Design review of a minibinder against an actinomycete ester cyclase

The binder covers a surface of an actinomycete ester cyclase made of a proline-rich loop, the end of a strand, and several short helices with their connecting loops. Aromatic side chains dot this surface, with acidic residues and exposed backbone among them. All complexes described here are computer models, and every binding outcome is a prediction drawn from them, not a measurement.

Target sequence: MTDIDSTTNADLEAFMHRFYTEFWNTGNVAAADDMIAEDLIHEFPPGWPTGREGFKKLVLTWRDAFPDLHEHVEFVMADGNRVLSRFRLTGTHQGNFYGIAPTGRSIDIHGVDVARLEDGKIVEYFYHEDTFGLFRQLGAFPEDYGSVAGTAVTSDEQSVTPR

Starting binder, 81 residues in three helices: MKELIEAMKRVRDRLERNGDMDPNDRKNLSDILKKFEEAAERMDNARDGGEYAAAYLEADKYFRFFVMFVSLVLERKAERS

Predicted complex (target, then binder):
């Protein structure tokens, strides 16, 4: 038995479960400071905040739209300093999501992420999820943005901060 | 994919007509659309399931980038109001 392999894998798996329970499933963006590197490597479109702050915005965007958002971890696998997680994402569309007014519809999609950890923090994060399936479940496609986004986002009372 | 690409282009055209995009926004959105179209073409031309799956994941990524980018454009418009 190699103590390093066994201990490291269990510690990484526990870290990822905590990442979902303390950050994603609660929206506690302060937890991100303890778990995610400031200069996180992750791909965002132009104009999106980079690094840890970009990831905080992403989580808040999702939780504002789906207050009951829940990431169900199906399994976690560690190898060296990398961890793969298979997840199922569920929620009810009750807030503005990327300019789409709440539909009241439920989502249930699968995804996979891979994280690289250094010094107890995520330094690189990569994921794939079923974005096409998500929008199909909402009954919303890009063409619908024009009518919904113009209505939902222009209210003076609407803010860019989470509700 | 053809119908989705056309819908995405209609969104772009609406943003343009409404004056919601500056020249940098136009360039970025065009780049995102081009990447999506290229991935969709690779899906159509895939010779096996591996090539198809890789292209599908890339198309899904750039569709996600499209919706995120449009959201940023609309956020800036709302902030000016």
């Amino acid at each position: 038995m190699t103590d390093i392999d066994s201990t490291t894998n269990a510690d990484l798996e526990a870290f990822m479960h905590r990442f979902y329970t303390e950050f994603w499933n609660t929206g506690n963006v302060a937890a991100a400071d303890d778990m995610i590197a400031e200069d996180l490597i992750h791909e965002f479109p132009p104009g999106w905040p980079t690094g840890r702050e970009g990831f905080k915005k992403l989580v808040l965007t999702w939780r504002d739209a789906f207050p009951d958002l829940h990431e169900h971890v199906e399994f976690v696998m560690a190898d060296g300093n990398r961890v793969l997680s298979r997840f199922r994402l569920t929620g009810t569309h009750q807030g503005n999501f990327y300019g789409i007014a709440p539909t009241g519809r439920s989502i249930d999609i699968h995804g996979v992420d891979v994280a690289r950890l250094e010094d107890g923090k995520i330094v690189e994060y990569f994921y794939h999820e079923d974005t096409f399936g998500l929008f199909r479940q909402l009954g919303a496609f890009p063409e619908d943005y024009g009518s919904v986004a113009g209505t939902a986002v222009t209210s003076d009372e609407q803010s860019v901060t989470p509700r | 994919m053809k119908e989705l690409i056309e819908a995405m282009k209609r969104v772009r055209d609406r943003l343009e007509r409404n004056g919601d995009m500056d020249p940098n926004d136009r360039k970025n959105l065009s780049d995102i659309l081009k990447k999506f179209e290229e991935a969709a073409e690779r899906m159509d031309n895939a010779r096996d399931g591996g090539e198809y799956a890789a292209a599908y994941l890339e198309a899904d990524k750039y569709f996600r980038f499209f919706v995120m980018f449009v959201s940023l454009v609309l956020e800036r418009k709302a902030e000016r109001s």

The binder's third helix makes most of the starting contacts. It runs from the target's His128 and Phe132, past Glu43, Pro45 and Tyr98, to Trp48 and Lys57. The first helix lies against target Phe132 and the stretch from Pro142 to Gly146, while the second reaches Pro46 and Phe132. All mutations are in the binder. Each mutant is built on and compared with the template, meaning the best design so far, which at first is the starting binder.

I32F/D60Y changes Ile32 in the second helix, which only grazes target Pro46, and Asp60 in the third, which hydrogen bonds to the side chain and backbone of target Thr131 and rests on Phe132. The mutant underperforms in silico. Phe32 lies against target Pro45 and Pro46, but binder Asn28 and Phe69 lose Pro46, and binder Val67 loses Phe135. Tyr60 meets target His128, Glu129 and Thr131, hydrogen bonding to Glu129 instead of Thr131. Either ring may disrupt more than it adds.

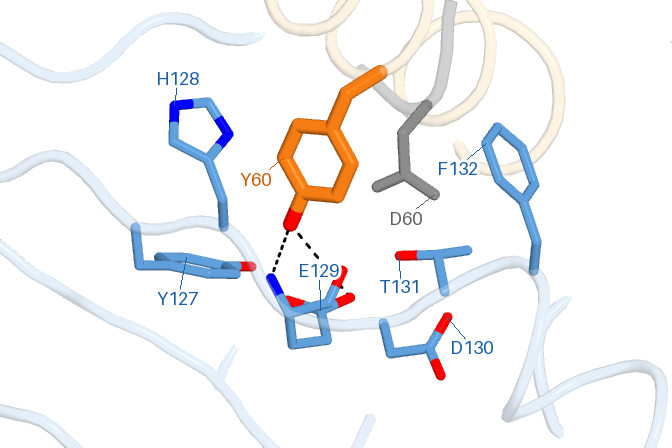
D60Y beside target Glu129, Thr131 and Phe132, with the old side chain gray, the new one orange and the target's residues blue. These views use one predicted model apiece and draw its polar contacts as dashes; some don't hold up in repeat predictions, and the text doesn't count them.

F65Y/L72W alters two third-helix residues facing the proline-rich loop: Phe65 covers target Glu43, Phe44 and Pro45, and Leu72 covers Gly47 and Trp48. Predicted binding is weaker. Tyr65 and Trp72 hydrogen bond to the backbone of target Glu43 and Gly47 respectively, and binder Arg64 reaches Thr131, but Tyr65 gives up Phe44. The new bonds may not repay the cost of fitting larger, more polar groups against this loop.

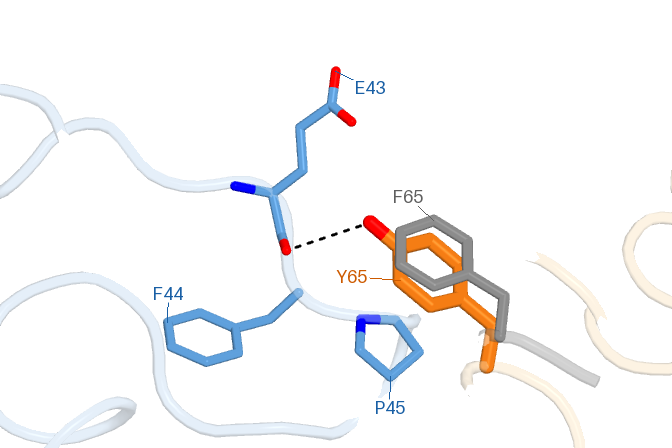
F65Y with target Glu43, Phe44 and Pro45.

F63V/R64Q shortens neighbors in the third helix. Phe63 sits against target Thr131, Phe132 and Phe135, and Arg64 lies along Tyr127. The pair is predicted to be damaging. Gln64 keeps target Tyr127 and hydrogen bonds to it, and binder Met68 picks up Phe44, but Val63 falls short of Phe135. Lost aromatic packing is a plausible cause, though the glutamine may share the blame.

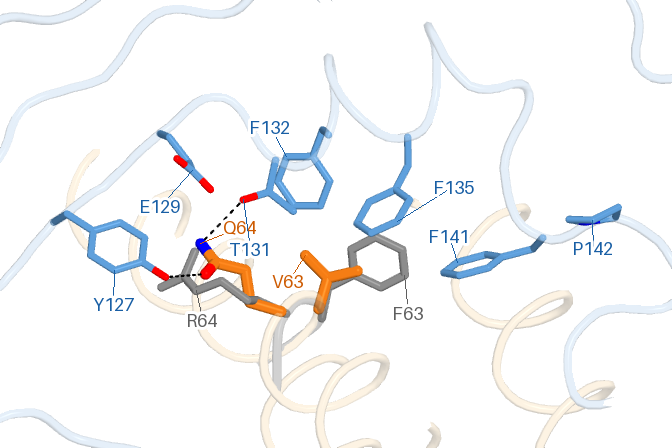
F63V/R64Q with target Tyr127, Thr131, Phe132 and Phe135.

L74F/E79R changes two residues near the end of the third helix, neither in steady contact with the target. Predicted binding is about the same, and the template stays. Phe74 and Arg79 find no lasting partners either, which probably explains why a ring and a charge reversal matter so little.

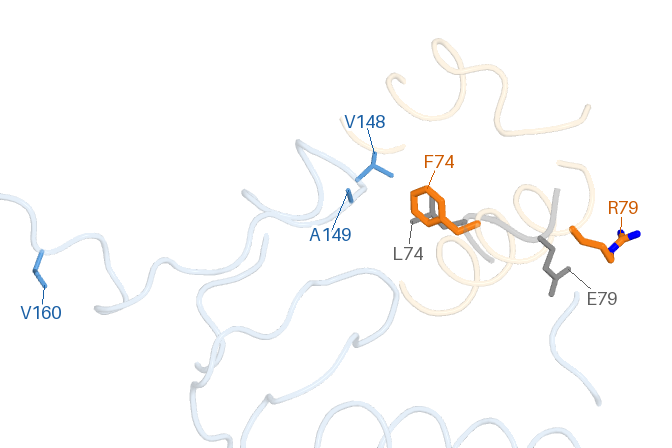
L74F/E79R with target Val148, Ala149 and Val160.

F65R/M68Y replaces Phe65, on target Glu43 to Pro45, and Met68, one turn along, which nestles among target Pro45, Trp48 and Tyr98. This mutant underperforms badly in silico. The model cannot place it reliably, so its contacts cannot be read. A charge on a largely nonpolar patch and a rigid ring in place of a flexible chain could each be responsible.

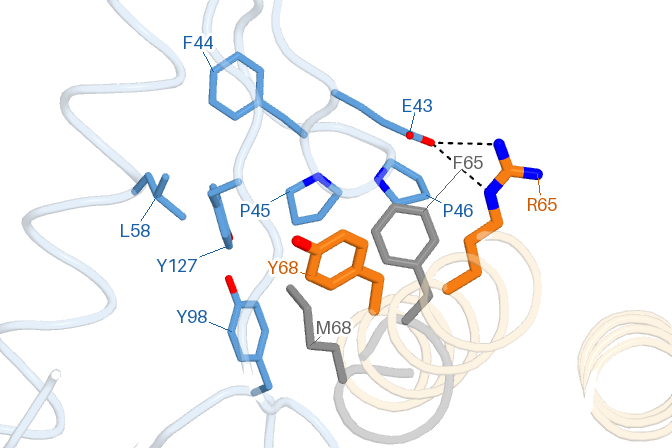
F65R/M68Y with target Glu43, Phe44, Pro45 and Tyr98.

V11I/E79A enlarges Val11, which touches target Pro142 and Tyr145 from the first helix, and trims Glu79, which has no steady partner. The pair is predicted to be tolerated, without gain, and is not kept. Ile11 retains both contacts and adds target Glu143, while Ala79 stays off the target. A little extra nonpolar bulk seems to be worth little here.

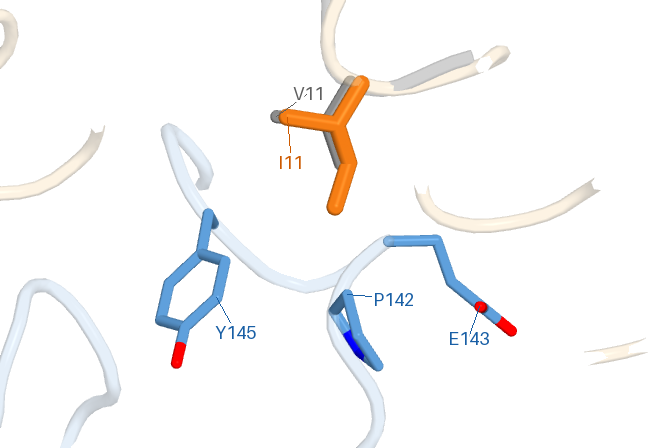
V11I with target Pro142, Glu143 and Tyr145.

I32K/M68L puts a charge at Ile32, on the fringe of target Pro46, and a branched chain at Met68, among target Pro45, Trp48 and Tyr98. Predicted binding is much weaker, and the model settles on no dependable arrangement of the complex. Leucine may lack methionine's reach and flexibility, but Lys32 could equally unsettle the binder's helix packing.

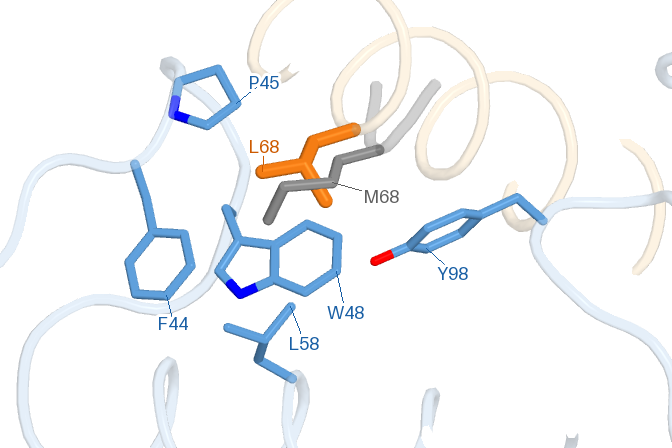
M68L with target Pro45, Trp48 and Tyr98.

L74H alone changes Leu74, which has no lasting hold on the target. The mutant performs on a par with the template in silico and is set aside. His74 touches target Gly146, while binder Val70 packs against target Tyr145 and the backbone of binder Val67 hydrogen bonds to that tyrosine. These additions at the rim apparently contribute little.

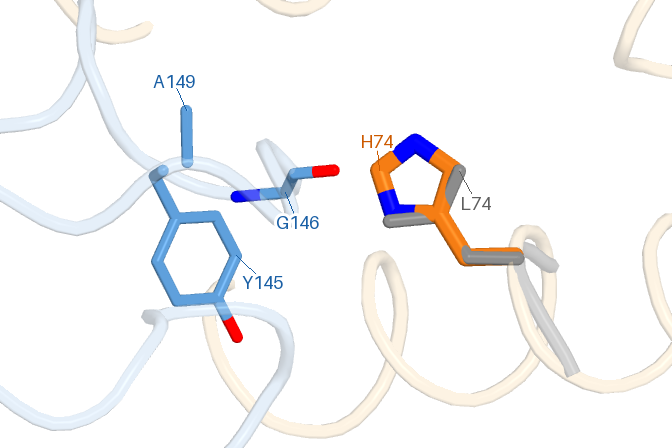
L74H with target Tyr145, Gly146 and Ala149.

R14E reverses the charge of Arg14, a first-helix residue resting on target Gly146. Predicted binding hardly moves, so arginine stays. Glu14 has no steady partner, and binder Val70 gains target Tyr145. The arginine's contact appears dispensable in this template.

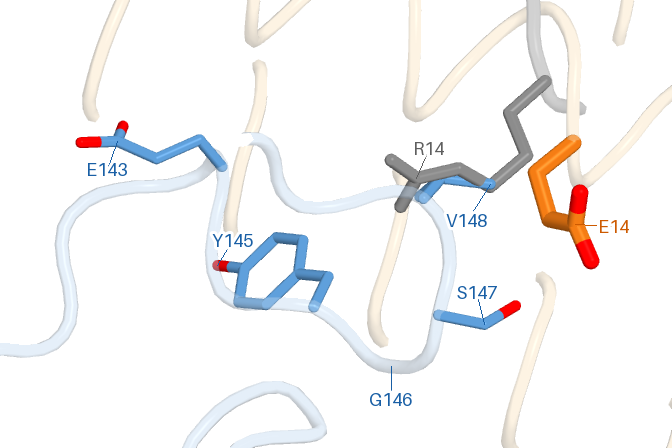
R14E with target Glu143, Tyr145 and Gly146.

F69A/S71G shrinks two third-helix residues: Phe69, against target Pro46, and Ser71, against target Tyr98. The mutant outperforms in silico and becomes the template. Ala69 leaves the target and Gly71 only brushes Tyr98, but the binder shifts its position, and its Arg64 now packs against target Thr131. Removing bulk may let the helix seat more comfortably, even though glycine usually costs helix stability. Neither mutation is tested alone.

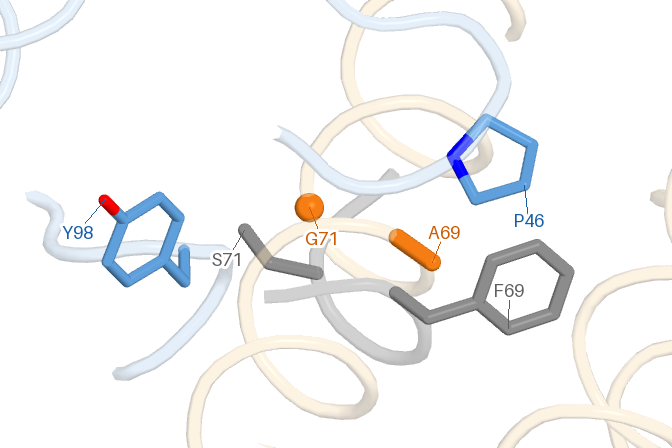
F69A/S71G with target Pro46 and Tyr98.

F36Y/M68K adds a hydroxyl to Phe36, which meets target Phe132 from the second helix, and a charge at Met68, among target Pro45, Trp48 and Tyr98. The combination is predicted to be severely damaging. Lys68 keeps methionine's partners and hydrogen bonds to target Tyr127, but Tyr36 loses Phe132. So does binder Ala59, and binder Asp60 loses its bond to the backbone of target Thr131. Burying a charge is probably costly, and the loosened grip around Phe132 may add to the harm.

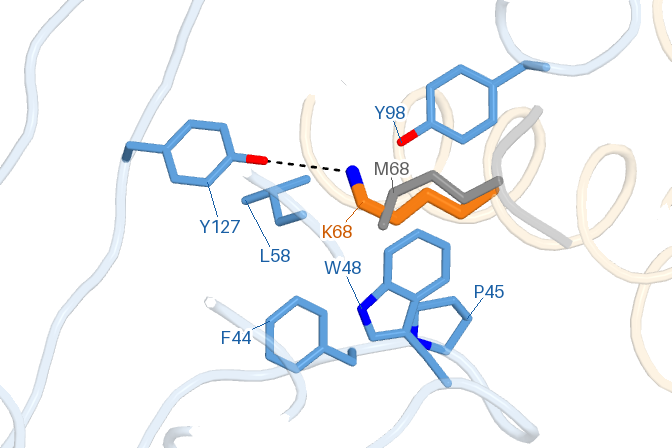
M68K with target Pro45, Trp48, Tyr98 and Tyr127.

V11I is now tried alone, in a template where Val11 touches target Phe141 and Glu143. Predicted binding is essentially unchanged, and valine stays. Ile11 makes no steady contact this time. Since isoleucine is neutral whether it gains or loses partners, this position probably bears little load.

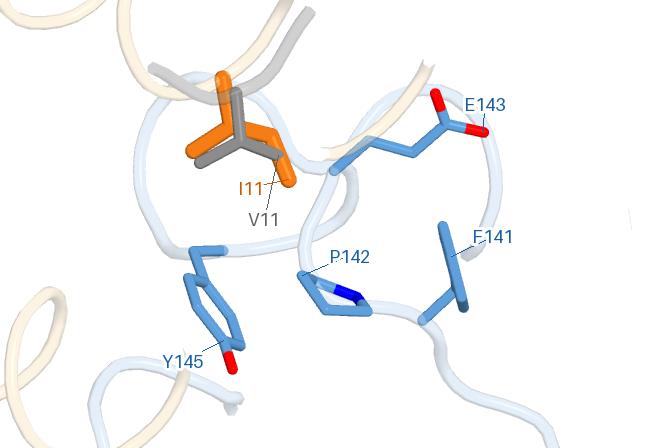
V11I with target Phe141, Glu143 and Tyr145.

A59T enlarges Ala59, which touches target Phe132 from the third helix. The mutation is predicted to be tolerated but brings no advantage, and is dropped. Thr59 makes the same contact, suggesting room for a small branched side chain but nothing more for it to reach.

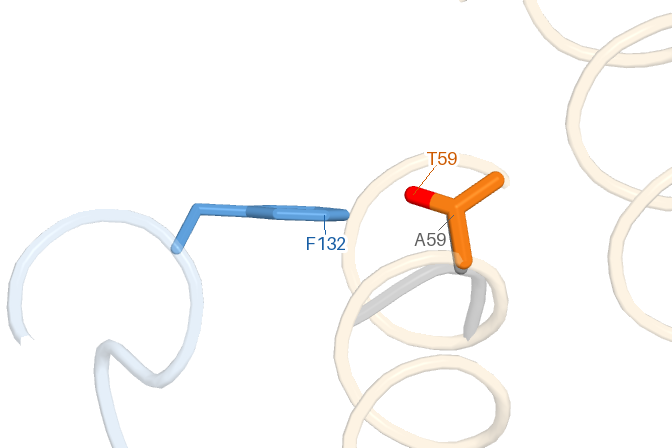
A59T with target Phe132.

N28L/D60T changes Asn28, on target Pro46, and Asp60. In this template Asp60 packs against target Thr131 and Phe132 and hydrogen bonds to their backbone and to the Thr131 side chain, but also sits near the like charge of target Asp130. The mutant ties in silico and is not carried forward. Leu28 keeps Pro46, whereas Thr60 only skims target Glu129, Thr131 and Phe132. Binder Ala59 loses Phe132, and binder Arg64 loses Thr131. Relief from charge repulsion may roughly offset the lost bonds.

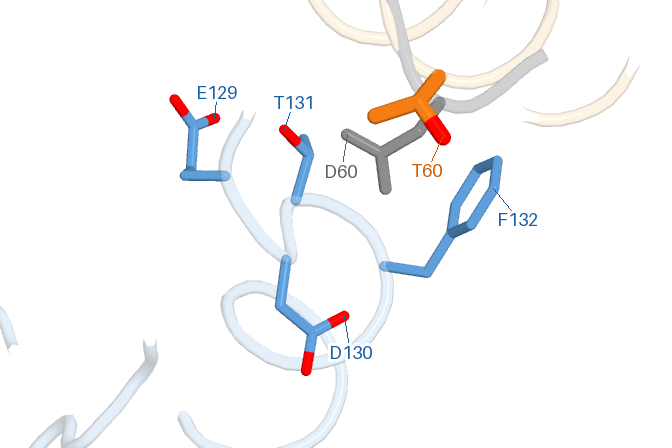
D60T with target Glu129, Asp130, Thr131 and Phe132.

D60Q changes only Asp60, with its hydrogen bonds to target Thr131 and Phe132 and its acidic neighbor Asp130. Predicted binding is stronger, and the mutant becomes the template. Gln60 hydrogen bonds to the backbone of target Glu129, Thr131 and Phe132 and packs against Asp130 and Phe132, although binder Arg64 lets go of Thr131. A neutral amide can both donate and accept hydrogen bonds. Tyrosine and threonine also remove the charge, but only glutamine keeps the bonds to Thr131, which likely explains its advantage.

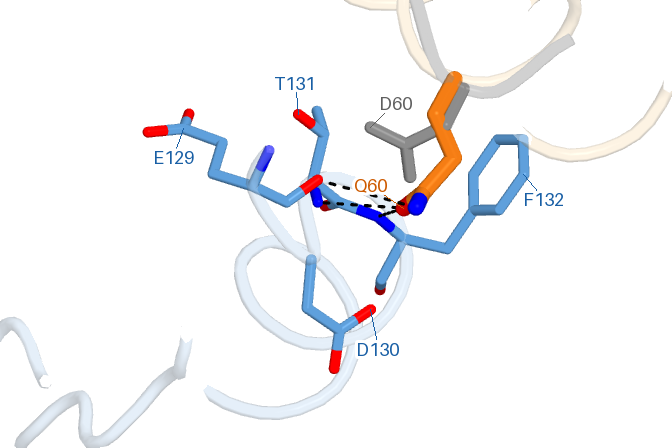
D60Q with target Glu129, Asp130, Thr131 and Phe132.

L4A/V67A trims Leu4 in the first helix, against target Phe132 and Phe141, and Val67 in the third, against target Tyr98 and Phe135. The pair is predicted to be advantageous and forms the new template. Ala4 keeps only Phe141, while Ala67 keeps both partners. Along the first helix, Glu3 gains target Pro142, Met8 gains Tyr145, and Arg14 hydrogen bonds to the backbone of Gly146. Binder Ala7 loses target Phe141, and binder Phe63 loses Thr131. Smaller side chains may let the first helix settle better, and Ala67 also suits a helix better than valine, but the credit cannot be divided.

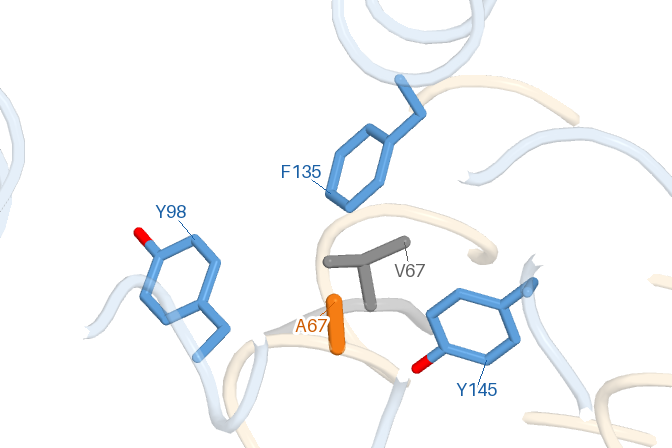
V67A with target Tyr98, Phe135 and Tyr145.

M68F alone replaces Met68, still held among target Pro45, Trp48 and Tyr98. The mutant underperforms the template by a wide margin in silico. Phe68 keeps those partners and adds target Phe44 and Leu58, while binder Glu3 loses Pro142 and binder Lys61 no longer packs against Glu43. The longer list of partners is misleading: a rigid ring probably fits this pocket only by straining the rest of the interface. With the tyrosine, leucine and lysine mutants, this suggests a need for a chain that is at once flexible, unbranched and uncharged.

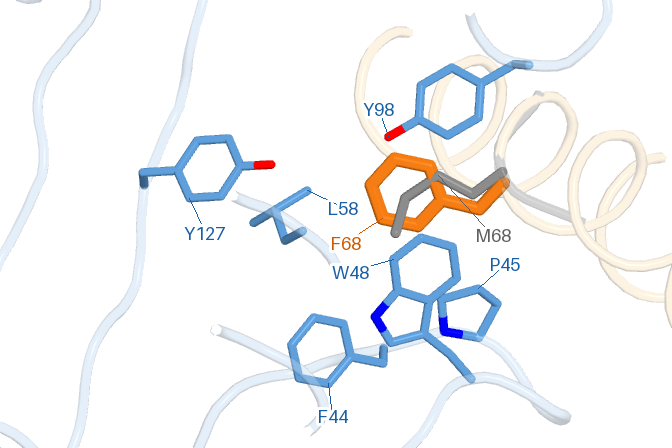
M68F with target Phe44, Pro45, Trp48, Leu58 and Tyr98.

K61R/L74Y changes Lys61, which packs against target Glu43 and forms a salt bridge with it, and Leu74, which now touches target Gly150. Predicted binding stays level, and the template stands. Arg61 preserves the salt bridge without the packing, and Tyr74 moves to target Gly99. Either positive side chain seems to serve, and position 74 again appears indifferent.

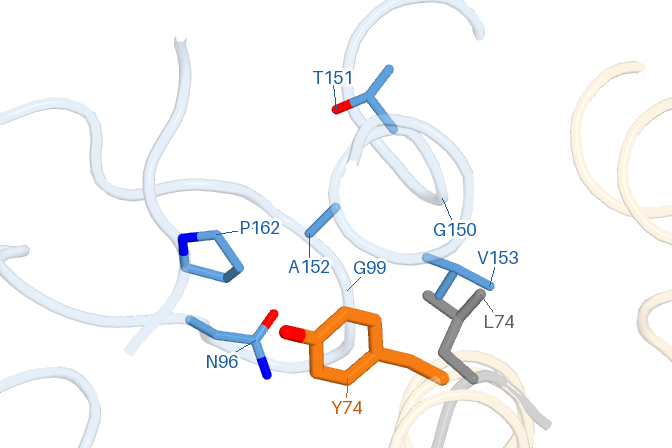
L74Y with target Gly99, Gly150 and Thr151.

The best design overall carries L4A/D60Q/V67A/F69A/S71G. It far outperforms the starting binder in silico, and its interface is modeled with confidence.

Final binder: MKEAIEAMKRVRDRLERNGDMDPNDRKNLSDILKKFEEAAERMDNARDGGEYAAAYLEAQKYFRFFAMAVGLVLERKAERS

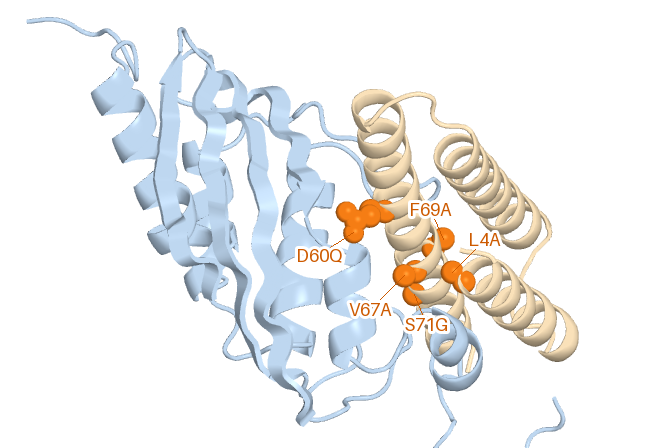
The whole final complex, with the target pale blue, the binder pale orange and the side chains that differ from the start as orange spheres.

The predictions favor a binder whose third helix carries the interface. They want methionine at binder position 68, among target Pro45, Trp48 and Tyr98. Every mutant replacing it fares far worse, although only phenylalanine is tested alone. At position 60 they favor glutamine, which bonds to the target backbone from Glu129 to Phe132 without bringing a negative charge near Asp130.

On evidence from paired mutations only, they favor keeping binder Phe63 against target Phe132 and Phe135, Phe36 against Phe132, Arg64 along Tyr127, and Phe65 and Leu72 on the proline-rich loop. Small residues are preferred at positions 4 and 67, and at 69 and 71, again judged as pairs. The salt bridges from binder Lys61 to target Glu43 and from binder Glu75 to target Lys57 persist, but neither is tested by removing its charge. Positions 11, 14, 28, 59, 74 and 79 tolerate the substitutions tried without rewarding them.

The predictions argue against rings, branching or charge at position 68, and against extra bulk or polarity facing the proline-rich loop. On this surface they favor a close fit over added contacts, and most of the mutations that survive make a side chain smaller.